# Nanobody mutations at the interface with a HicB family antitoxin

## Target and starting design

The target is a HicB family antitoxin from a type II toxin-antitoxin system of Bacteroidota, and the sequence used may be a single domain of the protein. The binder is a nanobody (VHH).

Target sequence: MAKNTLQKESNSISLNVQVALFQEDGIWVAYCPALEVSSYGDDEHDAKNAFEEAIGIFLSETERKGTLEKYLLKLGWQLQQKPKPMYNQPHRSLQQNRRLLKKSPRIYNERIAIPVA

Starting nanobody sequence: DVQLQASGGGSVQAGGSLRLSCVASQNISSFPLMGWYRQVPGSQRERVALIAHRRTKYAGSVEGRFTISRDNAKNSIYLQMNNLKPEDSAVYYCRAMSLDSYWGQGTQVTVSS

Structure prediction before any mutation:
Amino acid sequence: MAKNTLQKESNSISLNVQVALFQEDGIWVAYCPALEVSSYGDDEHDAKNAFEEAIGIFLSETERKGTLEKYLLKLGWQLQQKPKPMYNQPHRSLQQNRRLLKKSPRIYNERIAIPVA
Amino acid sequence: DVQLQASGGGSVQAGGSLRLSCVASQNISSFPLMGWYRQVPGSQRERVALIAHRRTKYAGSVEGRFTISRDNAKNSIYLQMNNLKPEDSAVYYCRAMSLDSYWGQGTQVTVSS
Repeated sequence: MAKNTLQKESNSISLNVQVALFQEDGIWVAYCPALEVSSYGDDEHDAKNAFEEAIGIFLSETERKGTLEKYLLKLGWQLQQKPKPMYNQPHRSLQQNRRLLKKSPRIYNERIAIPVA
Repeated sequence: DVQLQASGGGSVQAGGSLRLSCVASQNISSFPLMGWYRQVPGSQRERVALIAHRRTKYAGSVEGRFTISRDNAKNSIYLQMNNLKPEDSAVYYCRAMSLDSYWGQGTQVTVSS
């Protein structure tokens, strides 16, 4: 089962999250419940590309402002120290989101790494 | 939990301009999809413009005349409306979308001939 995880290393942030793709109002939406990040596109490919952009901006801005950890904790992410420090989000699974399931979403895992200063 | 406050409506002559603002009660970077909708009495709300972080989409009837923009530092989105027509008269609503939709209170735009 794919998990929502974030590792913050000295020069990068690595993120793995579940993303739901669904149509609303004739547009494709990509939504990540674990971070409450979304974007949209004219088709599935476009929506996935837009989501990668959206999540990259989210990570860059929250890291620059020093608010990433506070935001993760507010959304229920937990820090696991062993074997390496890693944030995970066990409680915002796509399978438990009844409103999302009613939208008949296509689900995929997104892995993103961004450099940090 | 999210509150949206739309403002900037008013009366203007045809050909004029207005700028609408929508201020959120929390950081809008968590809502990468926001937009403006409008409604005339007796009709359903119609989508006017959408904005993700850098992507925009417009209704055909306003393309080239309206510009949506976003300012994360001010927790705001805007709608610049140029070359207004009487057909643009409506109550304008902002929307923030993730899984759920959050709607602002409307702001009235009235365009006279």

Numbering runs sequentially along each chain and follows no antibody scheme. The site on the target includes strand residues between F22 and G41, helical residues from D46 to F58, and a second helical patch from R99 to K103. The nanobody meets it with CDR1, CDR2, CDR3 and a little of its framework.

All structures and effects on binding described here are computed, and none is measured. Each design adds one or more nanobody mutations to the best design so far and is compared with it.

## R55Y

R55Y, in CDR2, scores about the same as the starting design. The original arginine forms a salt bridge with target D46 and rests against target A50. Tyrosine cannot supply that charge, but the mutant has no reliably modelled pose, so its contacts are unknown and the tie says little about what the position tolerates. R55 is kept.

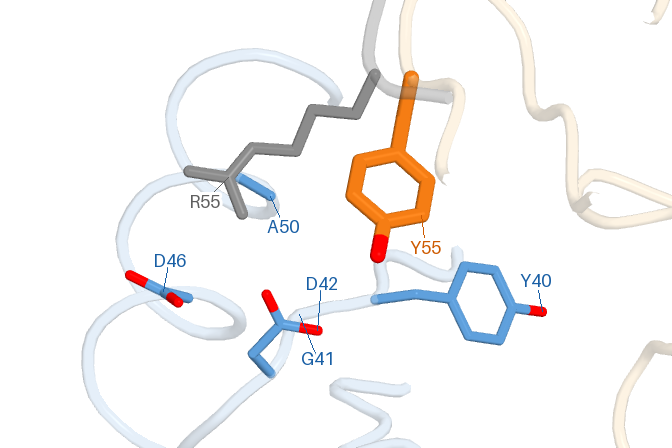
The R55Y site near target Y40, D42, D46 and A50, with the old side chain in gray, the new one in orange and target residues in blue. These views use one predicted model apiece and draw its polar contacts as dashes; a bond that most other predictions lack is treated as absent in the text.

## R54Y

R54Y, also in CDR2, is predicted to bind more tightly. The arginine lies against target E53 and forms a salt bridge with it, whereas the tyrosine packs on A54, I57 and F58 of the same target helix. Covering this nonpolar patch with a ring is plausibly worth more than the ion pair.

The pose also shifts, so the gain may not be purely local. Binder H53 leaves target A54 and I57, binder S29 gains a hydrogen bond to target E36, and binder P32 gains packing on target Y31 and a backbone hydrogen bond to target S38. R54Y is carried forward.

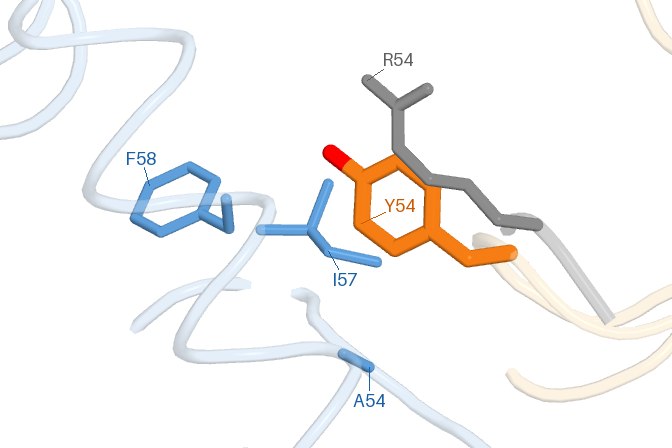
R54Y beside target A54, I57 and F58, with the old binder laid onto the new pose.

## A52G

With A52G in CDR2, the modelled interaction gets weaker. The alanine fits against target S39 and Y40, while glycine only grazes Y40. Although a few contacts form elsewhere, binder Y54 also loses target F58. Removing the methyl group probably leaves a gap against the strand and makes the loop more flexible. A52 stays.

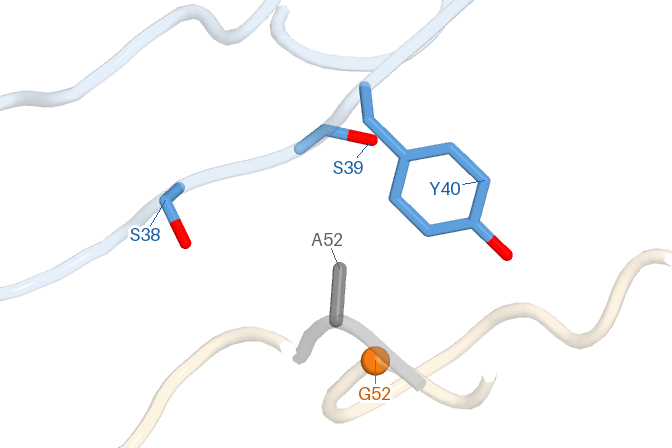
A52G next to target S38, S39 and Y40.

## K57Y

The CDR2 mutation K57Y is computed to be unfavorable. The lysine touches target I27 and Y40, makes a backbone hydrogen bond to Y40 and pairs with target D42. Tyrosine keeps the Y40 interactions but loses the other two, and the salt bridge from binder R47 to target D25 also disappears. A long, positive side chain appears to suit this acidic edge better than a neutral ring, and K57 is retained.

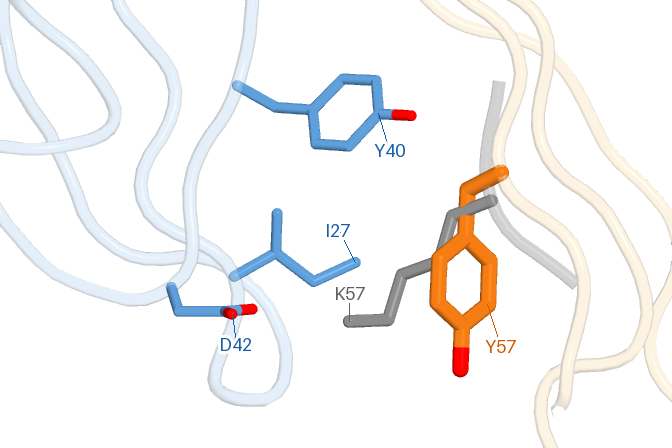
K57Y with target I27, Y40 and D42.

## P32H

P32H, in CDR1, leaves predicted binding essentially unchanged. Like proline, histidine contacts target Y31 and makes a backbone hydrogen bond to target S38, and it also reaches target F22 and V29. Elsewhere, binder R47 loses target D25 and binder A52 loses target S39. These losses, or the cost of placing a polar ring among nonpolar groups, may cancel the added packing. The mutation is not adopted.

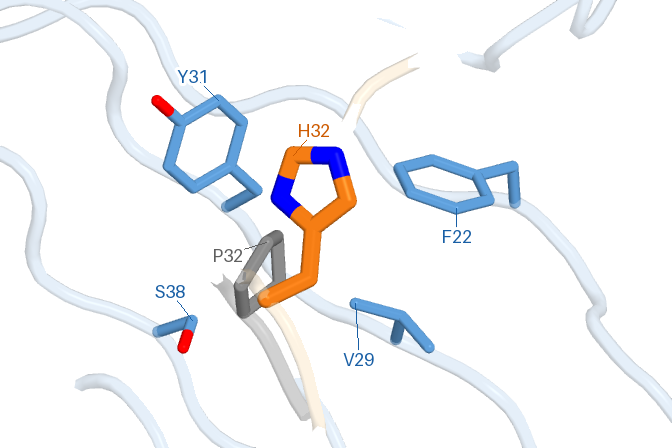
P32H among target F22, V29, Y31 and S38.

## N27W

N27W scores level with the best design so far. Neither asparagine nor tryptophan at this CDR1 position keeps a steady contact with the target. A large hydrophobic side chain is unlikely to help without a surface to cover, and N27 remains.

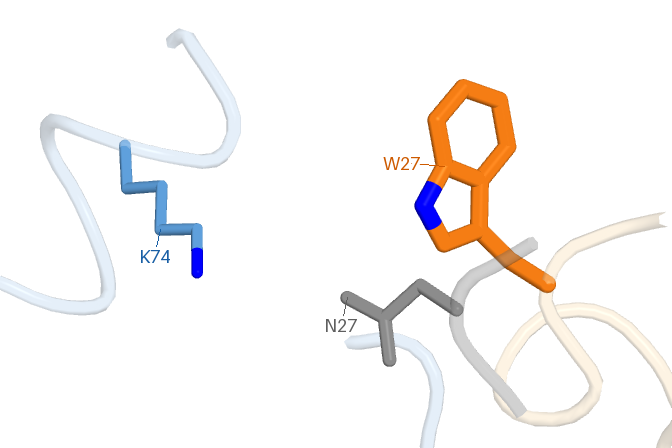
N27W shown with target K74.

## L99V

In CDR3, L99V has no clear effect on the modelled interaction. Both leucine and valine pack on target R99 and L100 and form a backbone hydrogen bond to target K103. The shorter side chain seems sufficient for these contacts but adds nothing, so the binder keeps L99.

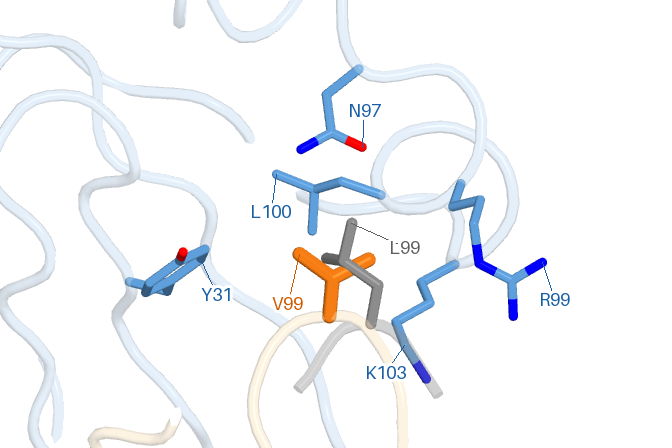
L99V near target Y31, N97, R99, L100 and K103.

## L33H/A52T/H53I

L33H/A52T/H53I, spanning CDR1 and CDR2, is predicted to destabilize the complex severely. Beforehand, binder L33 packs on target Y40, binder A52 sits on target S39 and Y40, and binder H53 only brushes target E36 and S38. The mutant cannot be placed on the target with confidence.

A polar histidine and a branched threonine might both disturb the fit around target Y40. With no trustworthy pose and three simultaneous changes, however, the cause cannot be assigned. All three are discarded.

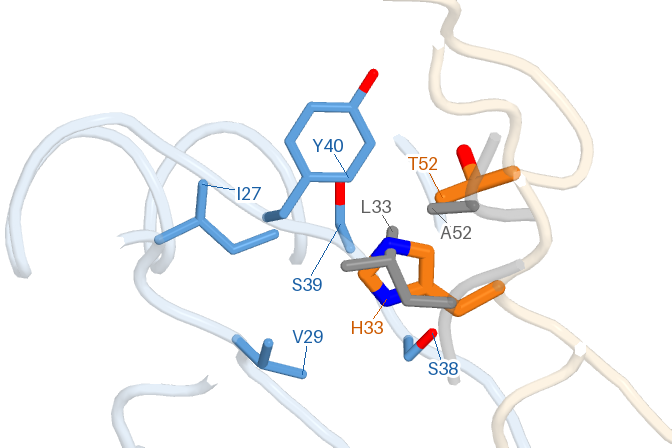
L33H and A52T with target I27, V29, S38, S39 and Y40.

## P32F/L33F/L99F

P32F/L33F/L99F, in CDR1 and CDR3, is predicted to bind much more tightly. At binder position 32, phenylalanine extends the packing from target Y31 to F22 and V29, though the backbone hydrogen bond to target S38 is lost. Binder F33 keeps target Y40 and adds I27 and V29. Binder F99 has the same partners as leucine, target R99, L100 and K103.

Nearby, binder L50 gains packing and a backbone hydrogen bond with target Y40, and framework R47 switches its salt bridge from target D25 to D42. The hydrogen bonds from binder S29 and Y37 to target E36 and D25, respectively, are lost.

Broader coverage of the hydrophobic strand surface is a likely explanation. Histidine at position 32 reaches the same residues without a gain, which hints that nonpolar character matters, but none of the phenylalanines is tested alone. All three are carried forward.

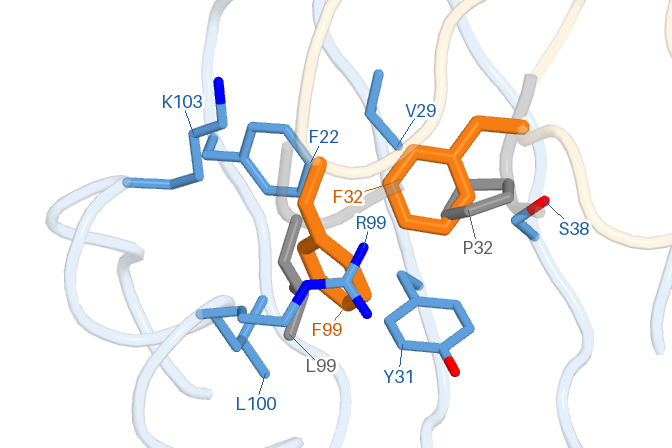
L99F and P32F with target F22, V29, Y31, S38, R99, L100 and K103.

## F99P

F99P, in CDR3, scores below the best design so far. Proline still packs on target R99 and L100 and keeps the backbone hydrogen bond to target K103, which it now packs against as well, so the local contacts do not explain the drop. Farther away, binder R47, Y54 and K57 lose their contacts with target D42, F58 and D46, respectively. Proline may constrain the loop in a way that alters how the nanobody sits. F99 is kept.

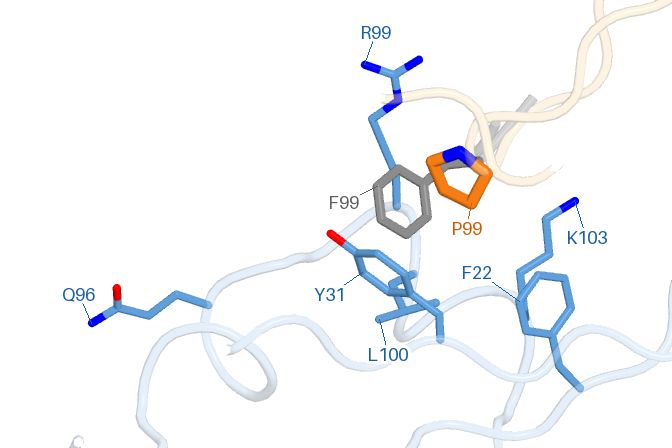
F99P near target F22, Y31, R99, L100 and K103.

## A52M/R55N/K57N

The CDR2 combination A52M/R55N/K57N is computed to be strongly unfavorable. Binder R55 originally packs on target Y40 and A50, hydrogen bonds to the Y40 backbone and pairs with target D46, whereas asparagine makes only glancing contact with target S39 and A50. Binder N57 keeps target Y40 but lacks the lysine's salt bridges to target D42 and D46. Binder M52 adds contact with target S39, while binder F33 and L50 each lose an interaction with target Y40.

Removing both positive charges beside the aspartates probably contributes, and the larger methionine may crowd its neighbors. These effects cannot be separated, and the design is dropped.

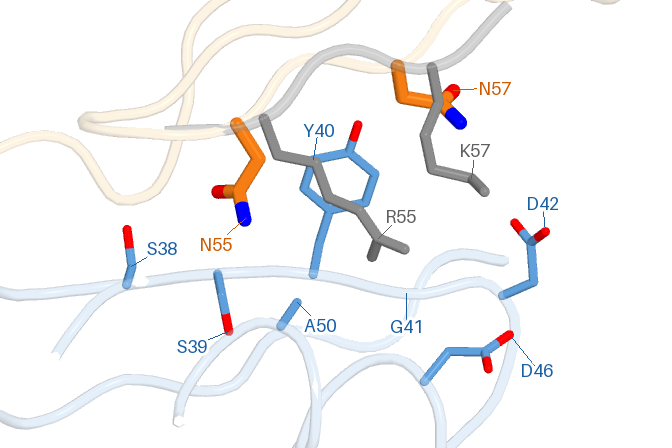
R55N and K57N alongside target S38 to D42, D46 and A50.

## Y54S/M97L/F99L

With Y54S/M97L/F99L, the modelled interaction gets much weaker. In CDR2, serine touches only target A54, giving up the tyrosine's contacts with target I57 and F58. In CDR3, L97 rests on target E24 as methionine does, and L99 retains the phenylalanine's contacts with target R99, L100 and K103. Salt bridges from binder R47 to target D42 and from binder K57 to target D46 are lost.

Uncovering the helical patch is the most visible change, although the CDR3 mutations may share the responsibility. None is retained.

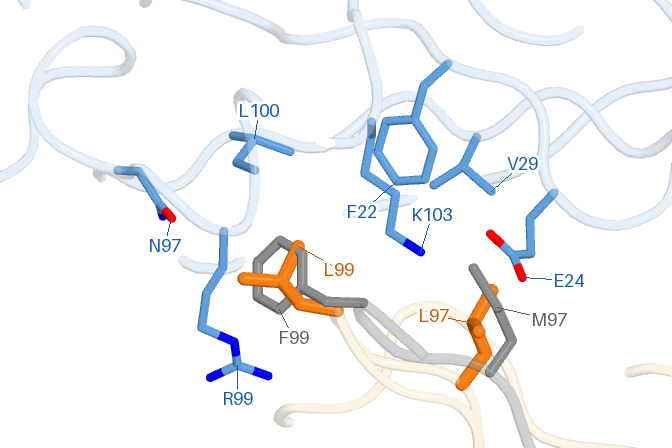
F99L and M97L with target F22, E24, V29, R99, L100 and K103.

## R55E

R55E is predicted to bind more weakly. Glutamate at this CDR2 position preserves packing and a backbone hydrogen bond with target Y40, but loses target A50 and the salt bridge to target D46. Binder K57 also loses its hydrogen bond to target Y40 and its pairing with target D42. A negative charge is probably a poor match for the neighboring aspartates, and R55 stays.

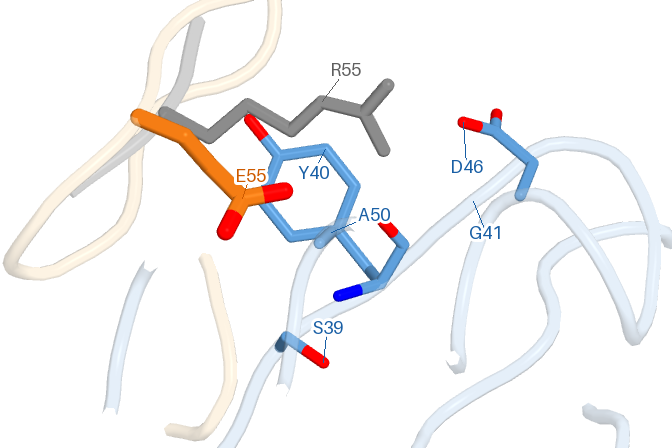
R55E beside target S39, Y40, G41, D46 and A50.

## R55F/R95Y/M97N

R55F/R95Y/M97N scores far below the best design so far. In CDR2, F55 lies along target A50, E53 and A54, abandoning the arginine's interactions with target Y40 and D46. In CDR3, Y95 replaces a salt bridge to target D25 with a hydrogen bond, and N97 adds a hydrogen bond to the existing contact with target E24. Binder F33 loses target Y40.

The new hydrogen bonds apparently do not make up for the lost ion pairs and strand contacts, though no single mutation can be blamed. The set is not adopted.

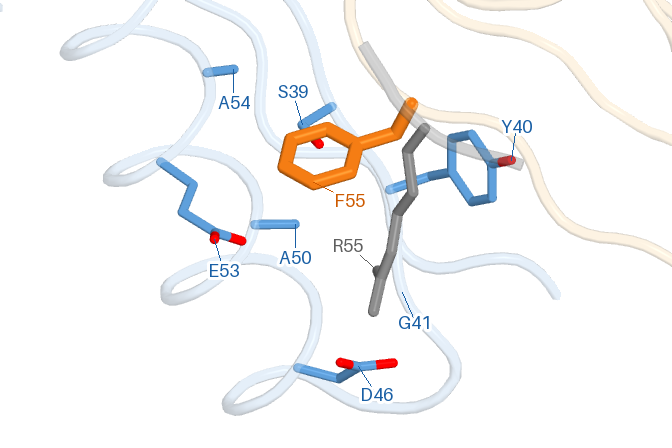
R55F with target S39, Y40, G41, D46, A50, E53 and A54.

## R55L

R55L is predicted to destabilize the complex substantially. Leucine packs on target A50 and E53 and makes none of the arginine's interactions with target Y40 or D46. Binder L50 and Y54 also lose target I27 and A54, respectively.

Glutamate retains the Y40 contact and costs less despite its charge, which suggests that holding this strand matters in addition to the salt bridge. The earlier tie for R55Y comes from a different background and an uncertain pose, so it is a weak comparison. R55 is again kept.

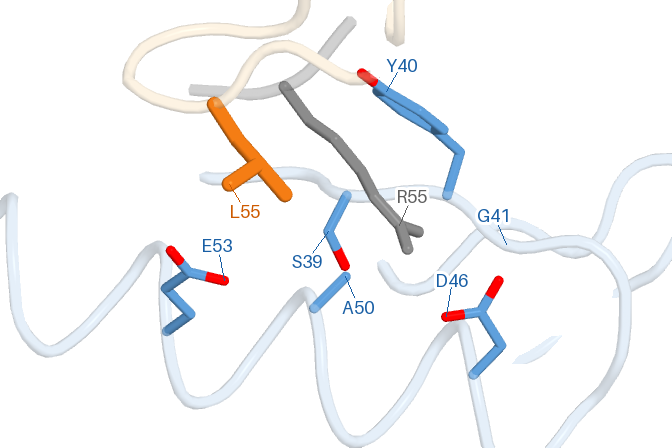
R55L near target S39, Y40, G41, D46, A50 and E53.

## T56I

T56I, in CDR2, is computed to be favorable. Both threonine and isoleucine make only marginal contact with target Y40, and the sole new contact is between binder F32 and target S38. The contacts offer little explanation. Isoleucine favors an extended backbone and might steady the segment between binder R55 and K57, but this is conjecture. T56I is carried forward.

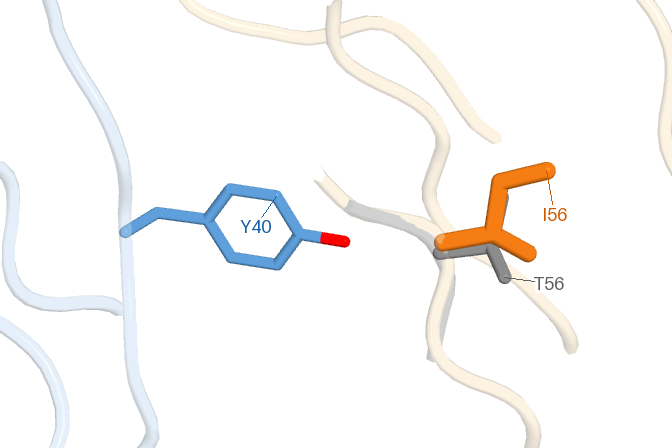
T56I next to target Y40.

## Y54L

With Y54L in CDR2, the modelled interaction gets weaker. Leucine covers target A54 and I57 but does not reach target F58 as tyrosine does, and binder K57 loses its backbone hydrogen bond to target Y40. Hydrophobicity alone seems insufficient here, and the reach of the aromatic ring probably matters. Y54 is retained.

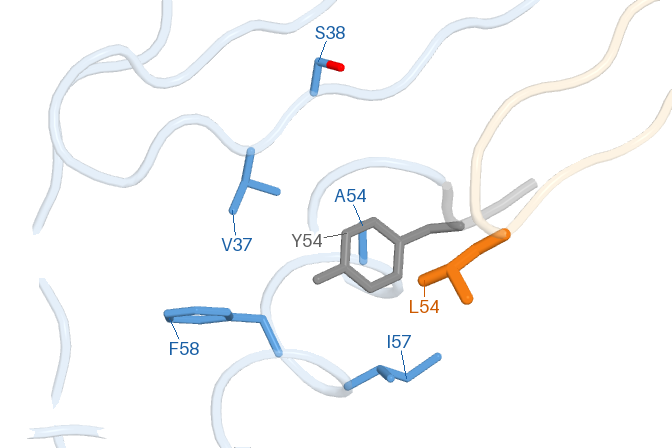
Y54L with target V37, S38, A54, I57 and F58.

## Final design

The best design overall carries P32F/L33F/R54Y/T56I/L99F. It is predicted to bind much more tightly than the starting nanobody, and its interface is modelled with confidence.

Final nanobody sequence: DVQLQASGGGSVQAGGSLRLSCVASQNISSFFFMGWYRQVPGSQRERVALIAHYRIKYAGSVEGRFTISRDNAKNSIYLQMNNLKPEDSAVYYCRAMSFDSYWGQGTQVTVSS

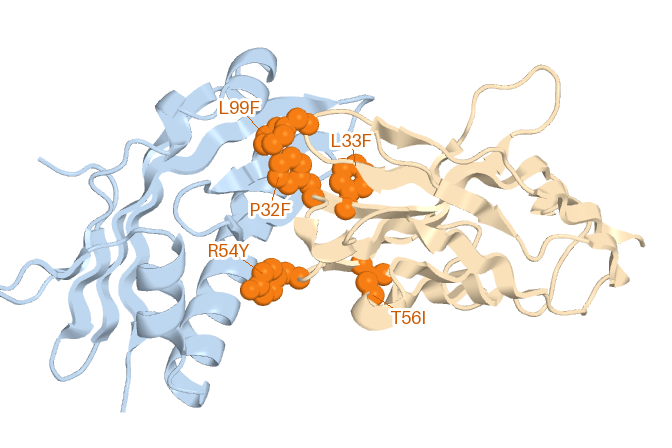
The whole final complex, with the target in pale blue, the binder in pale orange and the side chains that differ from the start as orange spheres.

## What the target wants from a binder

The predictions favor aromatic side chains over the target's nonpolar surfaces. Binder F32 and F33 together cover target F22, I27, V29, Y31 and Y40, and binder F99 meets target Y31, R99 and L100, although these three are supported only as a group. At binder position 54, tyrosine spans target A54, I57 and F58 and scores above both arginine and leucine.

Target Y40 is the hub for CDR2, with backbone hydrogen bonds and packing from binder L50, R55 and K57. Alanine suits binder position 52 beside it, and isoleucine is favored over threonine at 56 for reasons the contacts leave open. Around this core, the models favor long, positive side chains, with binder R55 facing target D46 and binder K57 facing target D42. Binder R47, R95 and D100 add salt bridges to target D42, D25 and R99, respectively, but their individual value is untested.

The predictions argue against an acidic or aliphatic residue at binder position 55, tyrosine at 57, glycine at 52, proline at 99 and side chains too short to span the helical patch from 54. Added bulk away from the interface, as at binder position 27, brings no predicted benefit.